Target, a DUF4258 domain-containing protein from an uncultured archaeon: MKIIFTNHAKVKFKILERHGFKITEDHIKETVENPASKTHGRKDRLIMQRPFDDTHMLRVICEVESNDNVKVIMFYPARRDRYEN

Starting antibody Fv (heavy chain H: and light chain L:, each numbered sequentially; target residues take no prefix): VH: DVQLQESGPSLVKPSQTLSLTCSVTGDSVSSRSWSWIRKFPGNRLEYMGYVSSTGNALYNPSLKSRISITRDTSKNQYYLDLNSVTTEDTATYYCANTRLDYWGQGTLVTVSA VL: DIVLTQSPATLSVTPGNSVSLSCRASQSVNKGLHWYQQKSHESPRLLIKAASTLASGIPSRFSGSGSGTDFTLSINSVETEDFGMYFCQQGKRLLDTFGGGTKLEIK

Predicted starting complex, target first:
Amino acid sequence: MKIIFTNHAKVKFKILERHGFKITEDHIKETVENPASKTHGRKDRLIMQRPFDDTHMLRVICEVESNDNVKVIMFYPARRDRYEN
Amino acid sequence: DVQLQESGPSLVKPSQTLSLTCSVTGDSVSSRSWSWIRKFPGNRLEYMGYVSSTGNALYNPSLKSRISITRDTSKNQYYLDLNSVTTEDTATYYCANTRLDYWGQGTLVTVSA
Amino acid sequence: DIVLTQSPATLSVTPGNSVSLSCRASQSVNKGLHWYQQKSHESPRLLIKAASTLASGIPSRFSGSGSGTDFTLSINSVETEDFGMYFCQQGKRLLDTFGGGTKLEIK
């Protein structure tokens, strides 16, 4: 499966690294292909989540373009606080 | 609130294309993702695929070479086309939203010579 | 991909008694397991979402439990209107799959 990133999404890797989140394209791919949870957002966009570290989940918002291609709209670390998703 | 209604032929000959329409009321076809599911004799359910809110589709790999799911936003409808059918495609066909909480009533399609 | 195995295939029960239906996933689906009821000549109806959350309008005699690979639908004091087919469904992966179903019938 190919993961397609927008230019805005690609820039986000560097921004998150500066804030202490070393999120890679492989982390995104694992979250899309083997999520811990899948839910639906606005217009039934896919919200895929997977544990990233002890305090955060990686959340990926994406759309299917085909059986072989998934487009990443947005991703970010989400805190695991006392309320897990 | 949301209602779905299947329409199309009840009898299709082998090797032909099975074509079904789902009419959606109470919501816009472009605001959600919409699915096709079928139930075989013997009560087995198969998820066939969906068309997304942007018009892209995801298909069950077992059907990928034969299936097309499309939509027409001006008619507020989406469609199933299944090519090269055999008697093993005889089933009740359902349209549904992708969350699977709204279903049509289903339509029986028999594939027979 | 993810195979859902339901057992038993058929369950005979006298109205008023309680039953439990099993669904086992070949891989963990966490809480992403849903239950549907289908009576003769009707469309499937969502009963339980996310393993244990009762869907709107569903009587409280229905309940769901489980996480990971082992899931149970329970019906406390079965009523005559409850007879029919019951399916589990996983929504964790991009493509949904259904279990083979359990037929609940009068004893």
């Amino acid at each position: 499966m190919k993961i397609i990133f927008t230019n805005h999404a690609k820039v986000k890797f560097k921004i998150l690294e500066r804030h202490g989140f070393k999120i890679t394209e492989d982390h995104i791919k694992e979250t899309v292909e083997n999520p811990a949870s899948k839910t639906h957002g606005r217009k039934d966009r896919l919200i895929m989540q997977r544990p990233f570290d002890d305090t955060h989940m990686l959340r990926v918002i994406c759309e299917v373009e085909s059986n072989d291609n998934v487009k990443v709209i947005m991703f970010y670390p989400a805190r695991r606080d006392r309320y897990e998703n | 609130d949301v209602q779905l209604q299947e329409s199309g032929p009840s009898l299709v000959k082998p090797s032909q294309t099975l074509s079904l329409t789902c009419s959606v009321t109470g919501d816009s076809v472009s605001s959600r993702s919409w699915s096709w599911i079928r139930k075989f004799p013997g009560n087995r359910l198969e998820y066939m695929g969906y068309v997304s809110s942007t018009g892209n589709a995801l298909y069950n790999p077992s059907l990928k070479s034969r299936i097309s799911i499309t939509r027409d936003t001006s008619k507020n409808q989406y469609y199933l086309d299944l090519n090269s059918v055999t008697t093993e495609d005889t089933a009740t066909y359902y349209c549904a939203n992708t969350r699977l909480d709204y279903w049509g009533q289903g339509t029986l399609v028999t594939v027979s010579a | 991909d993810i195979v859902l195995t339901q057992s038993p295939a058929t369950l005979s029960v006298t109205p008023g008694n309680s039953v439990s239906l099993s669904c086992r996933a070949s891989q963990s689906v966490n809480k992403g397991l849903h239950w549907y009821q289908q009576k003769s000549h009707e469309s499937p109806r969502l009963l339980i979402k996310a393993a244990s959350t009762l869907a709107s309008g569903i009587p409280s005699r229905f309940s769901g439990s489980g996480s990971g690979t082992d899931f149970t639908l329970s019906i406390n004091s079965v009523e005559t209107e409850d007879f029919g087919m019951y399916f589990c469904q996983q929504g964790k992966r991009l493509l949904d799959t259904f279990g083979g179903g359990t037929k609940l019938e009068i004893k």

All structures and binding outcomes here are computed predictions, with no affinity measurements behind them.

## Glycines in CDR-L3

What happens when L:K92→G + L:R93→G removes neighboring basic side chains?

Result: The modelled interface deteriorates sharply, and the variant cannot be placed reliably. In the starting design, which remains the incumbent, L:K92 rests against P35 and hydrogen-bonds to its backbone, while the L:R93 backbone bonds to K38. Glycine could keep the latter bond in principle, but adjacent glycines may leave the loop too flexible.

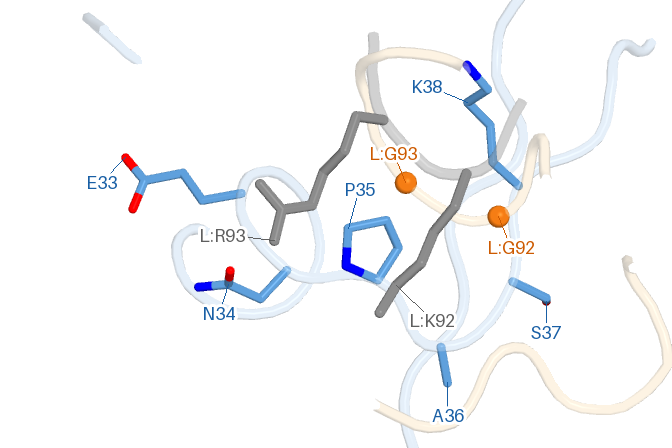
L:K92→G + L:R93→G beside P35 and K38, with old side chains in gray, new ones in orange and target residues in blue. The close-ups each come from a single predicted structure, whose polar contacts are dashed; a bond that most other predictions lack is treated as absent in the text.

## Conservative swaps in the third loops

Is keeping the chemical class enough in H:R99→K + L:L94→V?

Result: The pair is expected to reduce affinity greatly, and no dependable binding mode emerges. The incumbent's H:R99 lies against H40, bonds to its backbone and forms a salt bridge with D44; L:L94 packs against M1 and M48. Lysine may not reproduce arginine's spread of hydrogen-bond donors, and valine may fall short of the methionines.

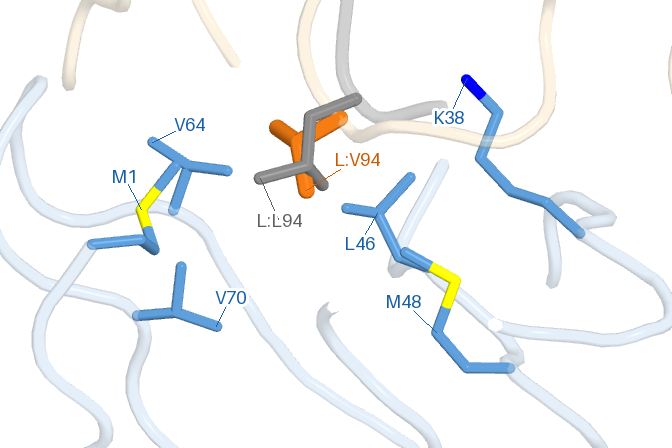
L:L94→V among target residues M1, L46, M48 and V64.

## The first loop of each chain

How does H:S31→G + L:N30→Q fare?

Result: The modelled interface deteriorates, so the incumbent stays. Position H:31 only grazes K43 either way. L:Q30 still sits against A36 but loses asparagine's hydrogen bond to its backbone, while H:Y50 gains packing with V64. A looser heavy loop or a poorer fit of the longer glutamine could be responsible.

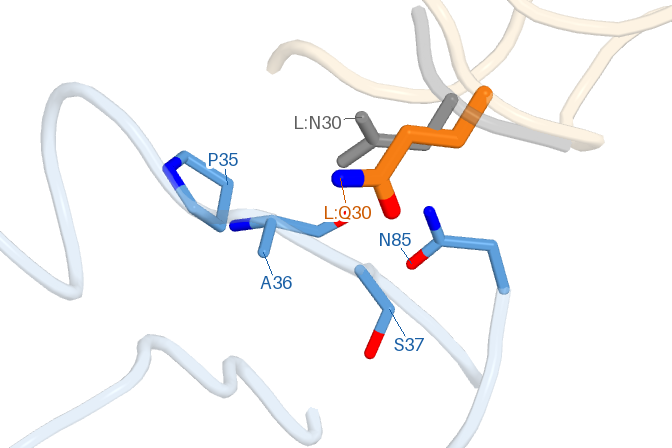
L:N30→Q near target residues P35, A36 and S37.

## Polar residues in CDR-H2

What follows from H:T54→R + H:A57→T + H:L58→Q?

Result: A large loss of affinity is predicted, with no trustworthy placement of the antibody. In the incumbent, H:T54 brushes E63 and H:A57 skims V64 through N67, whereas H:L58 packs against V64 and N67. Polar glutamine may cover V64 less well than leucine, though the other edits could contribute.

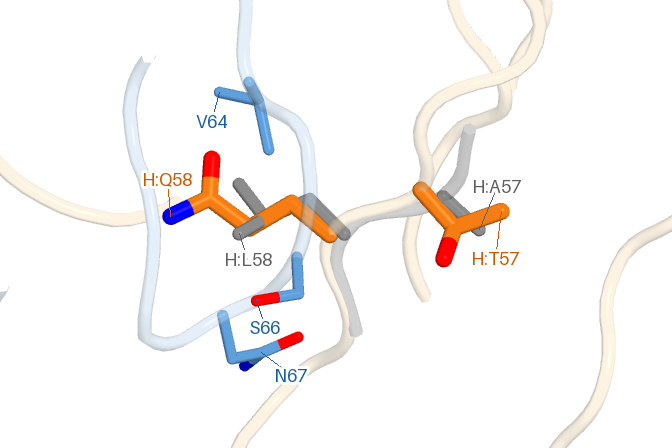
H:A57→T + H:L58→Q, overlaid on the earlier design's pose, beside V64, S66 and N67.

## Shorter side chains

Does trimming both chains with H:R99→N + L:N30→S + L:R93→K help or hurt?

Result: It is expected to reduce affinity severely, and the variant's contacts are too uncertain to read. Neutral asparagine cannot replace the H:R99 salt bridge to D44 and may not reach H40. The light-chain edits also alter residues that bond to A36 and K38, so the cause cannot be isolated.

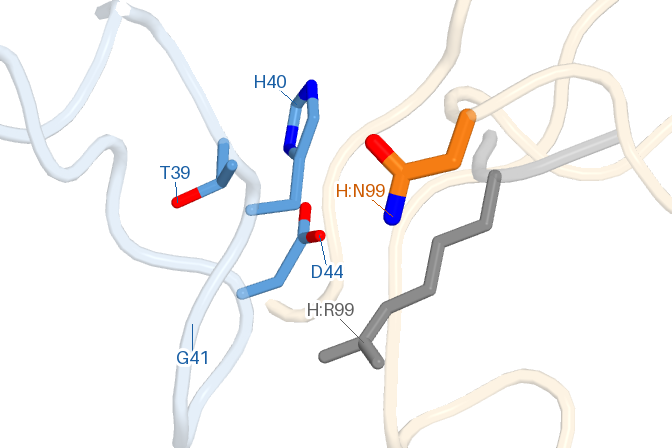
H:R99→N beside target residues H40, G41 and D44.

## A shift in charge

H:S31→D + L:N30→D + L:K92→V adds acids to the first loops and removes a base from CDR-L3. How does the interface respond?

Result: The modelled interface improves greatly, and this variant becomes the incumbent. H:D31 lightly touches D44 as well as K43. L:D30 keeps the packing against A36 without the hydrogen bond, and L:V92 exchanges lysine's bond and packing at P35 for glancing contact with P35, A36, K38 and M48. H:S33 also stops packing against D44, and the L:G91 backbone loses its bond to K38.

These contacts do not explain the gain. Each edit makes the binder more negative, which may suit a surface bearing K38 and K43.

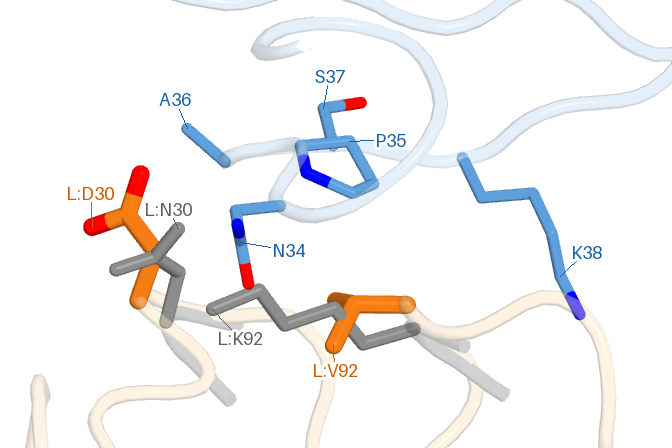
L:N30→D + L:K92→V along the target stretch from N34 to K38.

## CDR-H1 and CDR-H3

What does H:S30→L + H:T98→Q + H:R99→S do to the new incumbent?

Result: Predicted affinity drops steeply. H:Q98 preserves packing against H40, but H:S99 loses arginine's hold on H40 and D44, and H:L30 gives up a faint touch on K43. Nearby contacts rearrange, including a new hydrogen bond from H:S33 to D44. The missing arginine is the likeliest cause, since serine has neither its reach nor its charge.

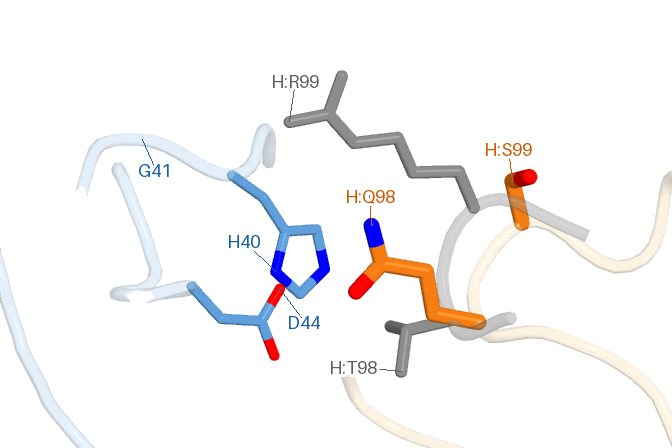
H:T98→Q + H:R99→S facing H40, G41 and D44.

## Histidine, leucine and asparagine

How is H:Y59→H + H:R99→L + L:R93→N, spanning CDR-H2, CDR-H3 and CDR-L3, received?

Result: The modelled interface deteriorates badly, leaving no credible bound arrangement. In the incumbent, the backbones of H:Y59 and L:R93 bond to N67 and K38 respectively, and L:R93 also bonds to N34. Leucine at H:99 offers bulk but no side-chain bonding to H40 or D44, which may account for part of the loss.

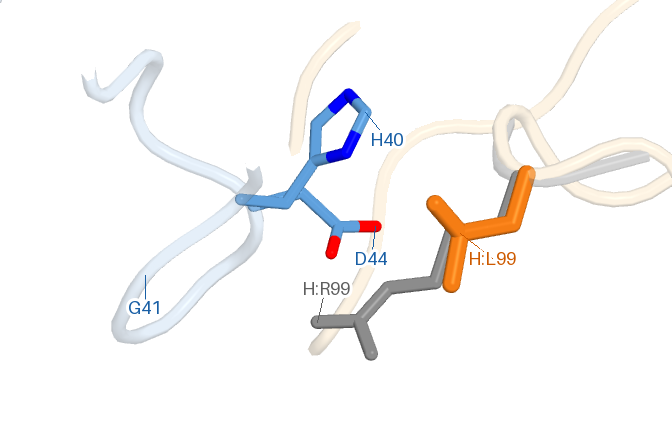
H:R99→L, superimposed on the earlier design's pose, near H40 and D44.

## Arginines in CDR-H2

What comes of adding positive charge through H:T54→R + H:Y59→R?

Result: These edits are expected to reduce affinity substantially. Where threonine only brushed E63, H:R54 packs against it, forms a salt bridge with it and bonds to the K43 backbone, but it also approaches the positive R45. H:R59 keeps the backbone bond to N67. Meanwhile H:S53 shifts from K43 to D44, and H:R32 no longer packs against D44. Repulsion and disturbed neighbors may outweigh an attractive-looking salt bridge.

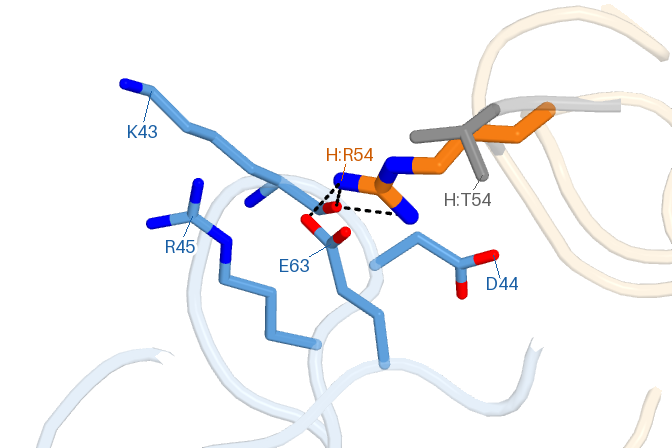
H:T54→R among K43, D44, R45 and E63.

## Larger side chains

What does extra bulk in CDR-H3, CDR-L1 and CDR-L3 bring with H:T98→L + L:V29→I + L:G91→Q?

Result: Expected affinity is essentially unchanged, and the edits are not carried forward. H:L98 extends its position's packing from H40 to D44, and H:S33 regains packing against D44. L:I29 still only skims A36, while L:Q91 grazes H40 in addition to K38. These positions seem to have room, though filling it brings no clear benefit.

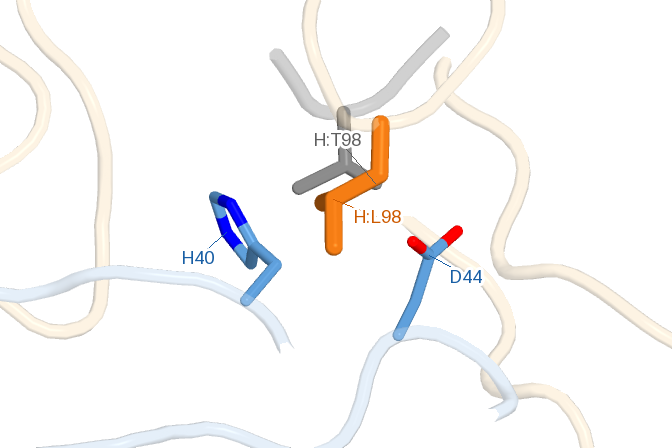
H:T98→L next to H40 and D44.

## Aromatic rings

How do CDR-H2 and CDR-L3 take to H:Y50→F + H:T54→H + L:L94→F?

Result: There is a marked deterioration in the modelled interface, and the antibody's position becomes uncertain. The incumbent's H:Y50 lightly touches L46 and V64, as H:T54 does E63, while L:L94 nestles against M1 and M48. A rigid phenyl ring may crowd that patch, although the heavy-chain edits cannot be excluded.

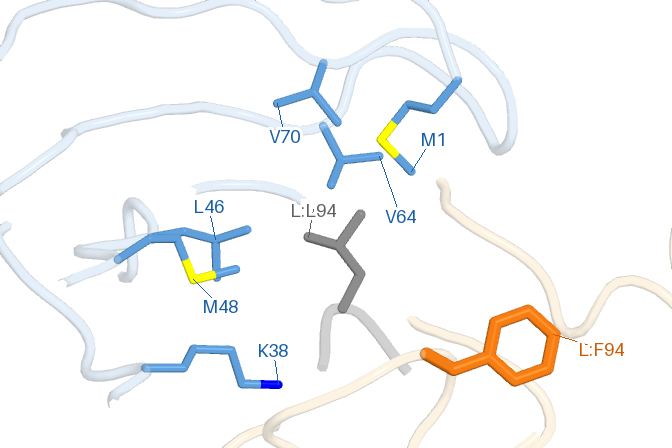
L:L94→F, laid onto the earlier design's pose, near M1, L46 and M48.

## Close relatives in the heavy chain

What difference does H:R32→K + H:T54→S make in CDR-H1 and CDR-H2?

Result: The pair is expected to enhance affinity, and the variant takes over as incumbent. H:K32 packs against D44 as arginine did, while H:S54 turns a marginal touch on E63 into a hydrogen bond. H:Y50 gains packing with V64, and H:T98 with D44. Without threonine's methyl group, the hydroxyl may aim more easily at the carboxylate, but neither edit is tested alone.

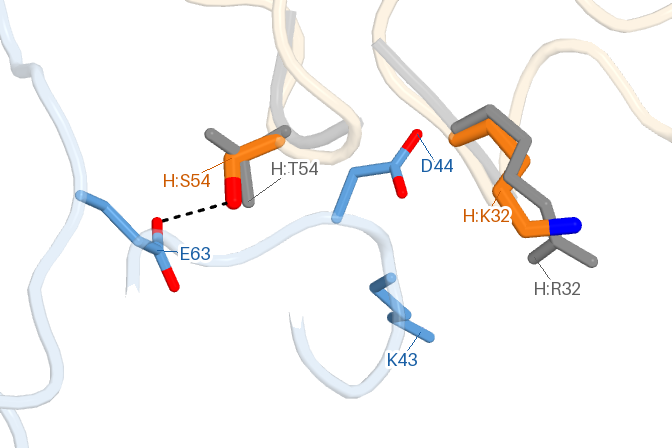
H:R32→K + H:T54→S with K43, D44 and E63.

## Size and charge in CDR-L3

What happens with H:A57→T + L:V92→W + L:D96→N, which also alters CDR-H2?

Result: Modelled affinity falls far below the incumbent's, and no convincing complex forms. H:A57 and L:V92 make only light contacts beforehand, whereas L:D96 forms a salt bridge with K38. Asparagine keeps the shape but removes the charge, plausibly breaking an anchor, and tryptophan may be too large beside P35.

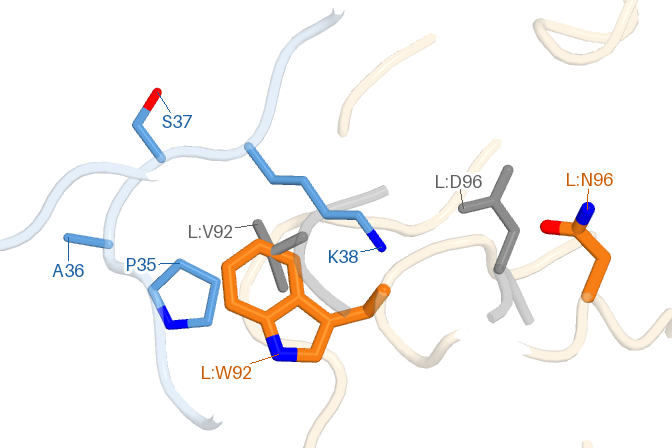
L:V92→W + L:D96→N alongside P35, A36 and K38.

## CDR-H2 and CDR-H3

Where does H:L58→F + H:Y59→T + H:R99→S lead?

Result: The modelled interface deteriorates considerably. H:F58 still packs against V64 and N67, and H:T59 retains the backbone bond to N67, but H:S99 has no lasting contact with the target. New light-chain packing at P35 and V64 accompanies the loss of H:Y50 packing at V64 and H:T98 packing at D44. Because the edited CDR-H2 residues keep their contacts, suspicion again falls on losing arginine's grip on H40 and D44.

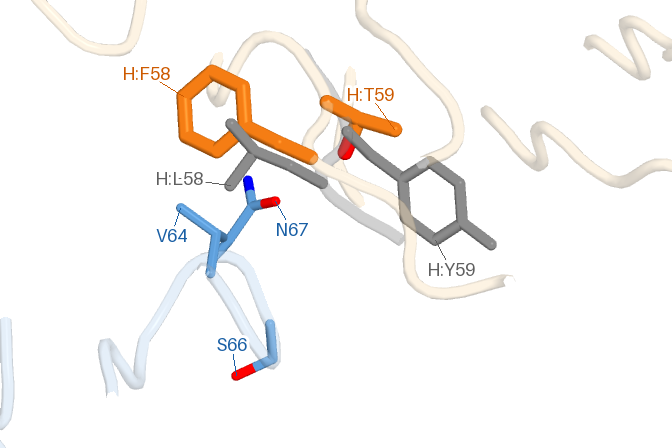
H:L58→F + H:Y59→T beside V64, S66 and N67.

## Branching and polarity

How does H:L58→I + H:R99→T + L:V92→Q play out across CDR-H2 and the third loops?

Result: It is expected to reduce affinity greatly, and the incumbent stands. No reliable structure shows what becomes of the H:L58 packing at V64 and N67 or the faint L:V92 contacts around P35. Short, neutral threonine probably cannot span H40 and D44 as H:R99 does.

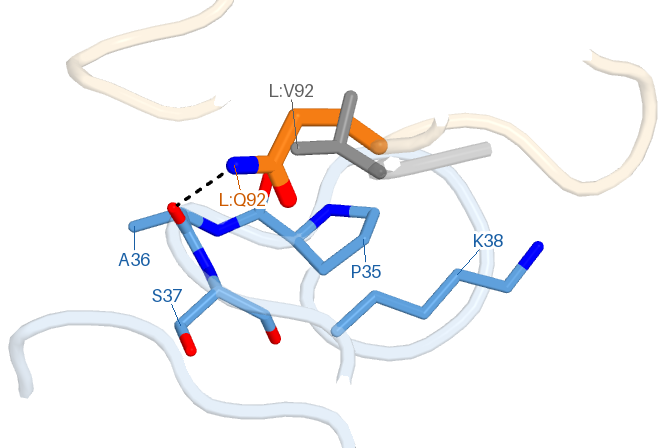
L:V92→Q near P35, A36, S37 and K38.

## What the predictions favor

The best design carries H:S31→D + H:R32→K + H:T54→S + L:N30→D + L:K92→V. Its interface is modelled with confidence, and it is expected to bind far better than the starting antibody.

Final sequence: VH: DVQLQESGPSLVKPSQTLSLTCSVTGDSVSDKSWSWIRKFPGNRLEYMGYVSSSGNALYNPSLKSRISITRDTSKNQYYLDLNSVTTEDTATYYCANTRLDYWGQGTLVTVSA VL: DIVLTQSPATLSVTPGNSVSLSCRASQSVDKGLHWYQQKSHESPRLLIKAASTLASGIPSRFSGSGSGTDFTLSINSVETEDFGMYFCQQGVRLLDTFGGGTKLEIK

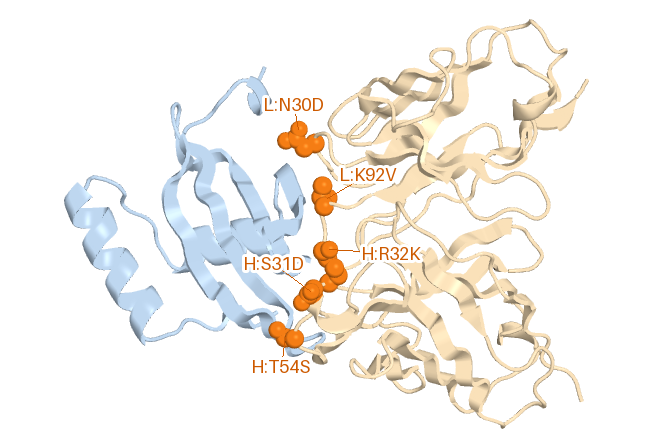
The whole final complex, with the target in pale blue, the binder in pale orange and side chains that differ from the start as orange spheres.

The predictions favor matched charges: H:R99 against D44 and alongside H40, L:D96 against K38, and framework H:K64 against D68. Every variant replacing H:R99, even with lysine, fares far worse, although each carries other edits too. Leucines supply hydrophobic packing, H:L58 at V64 together with H:Y50, and L:L94 at M1 and M48.

Around these, small polar side chains suit CDR-H2, where H:S54 bonds to E63, and H:S53 and H:N56 to the backbones of K43 and V64. H:K32 packs against D44, L:R93 bonds to N34, and the backbones of H:S33, H:Y59 and L:R93 engage D44, N67 and K38. Aspartates at H:31 and L:30 with valine at L:92 are favored as a set.

The predictions disfavor combinations that put adjacent glycines or large rings into CDR-L3, neutralize L:D96, or place arginine at H:54 near the target's R45. Extra contacts alone are a poor guide to predicted affinity here; preserving the charged anchors and fitting modest side chains around them appears to matter more.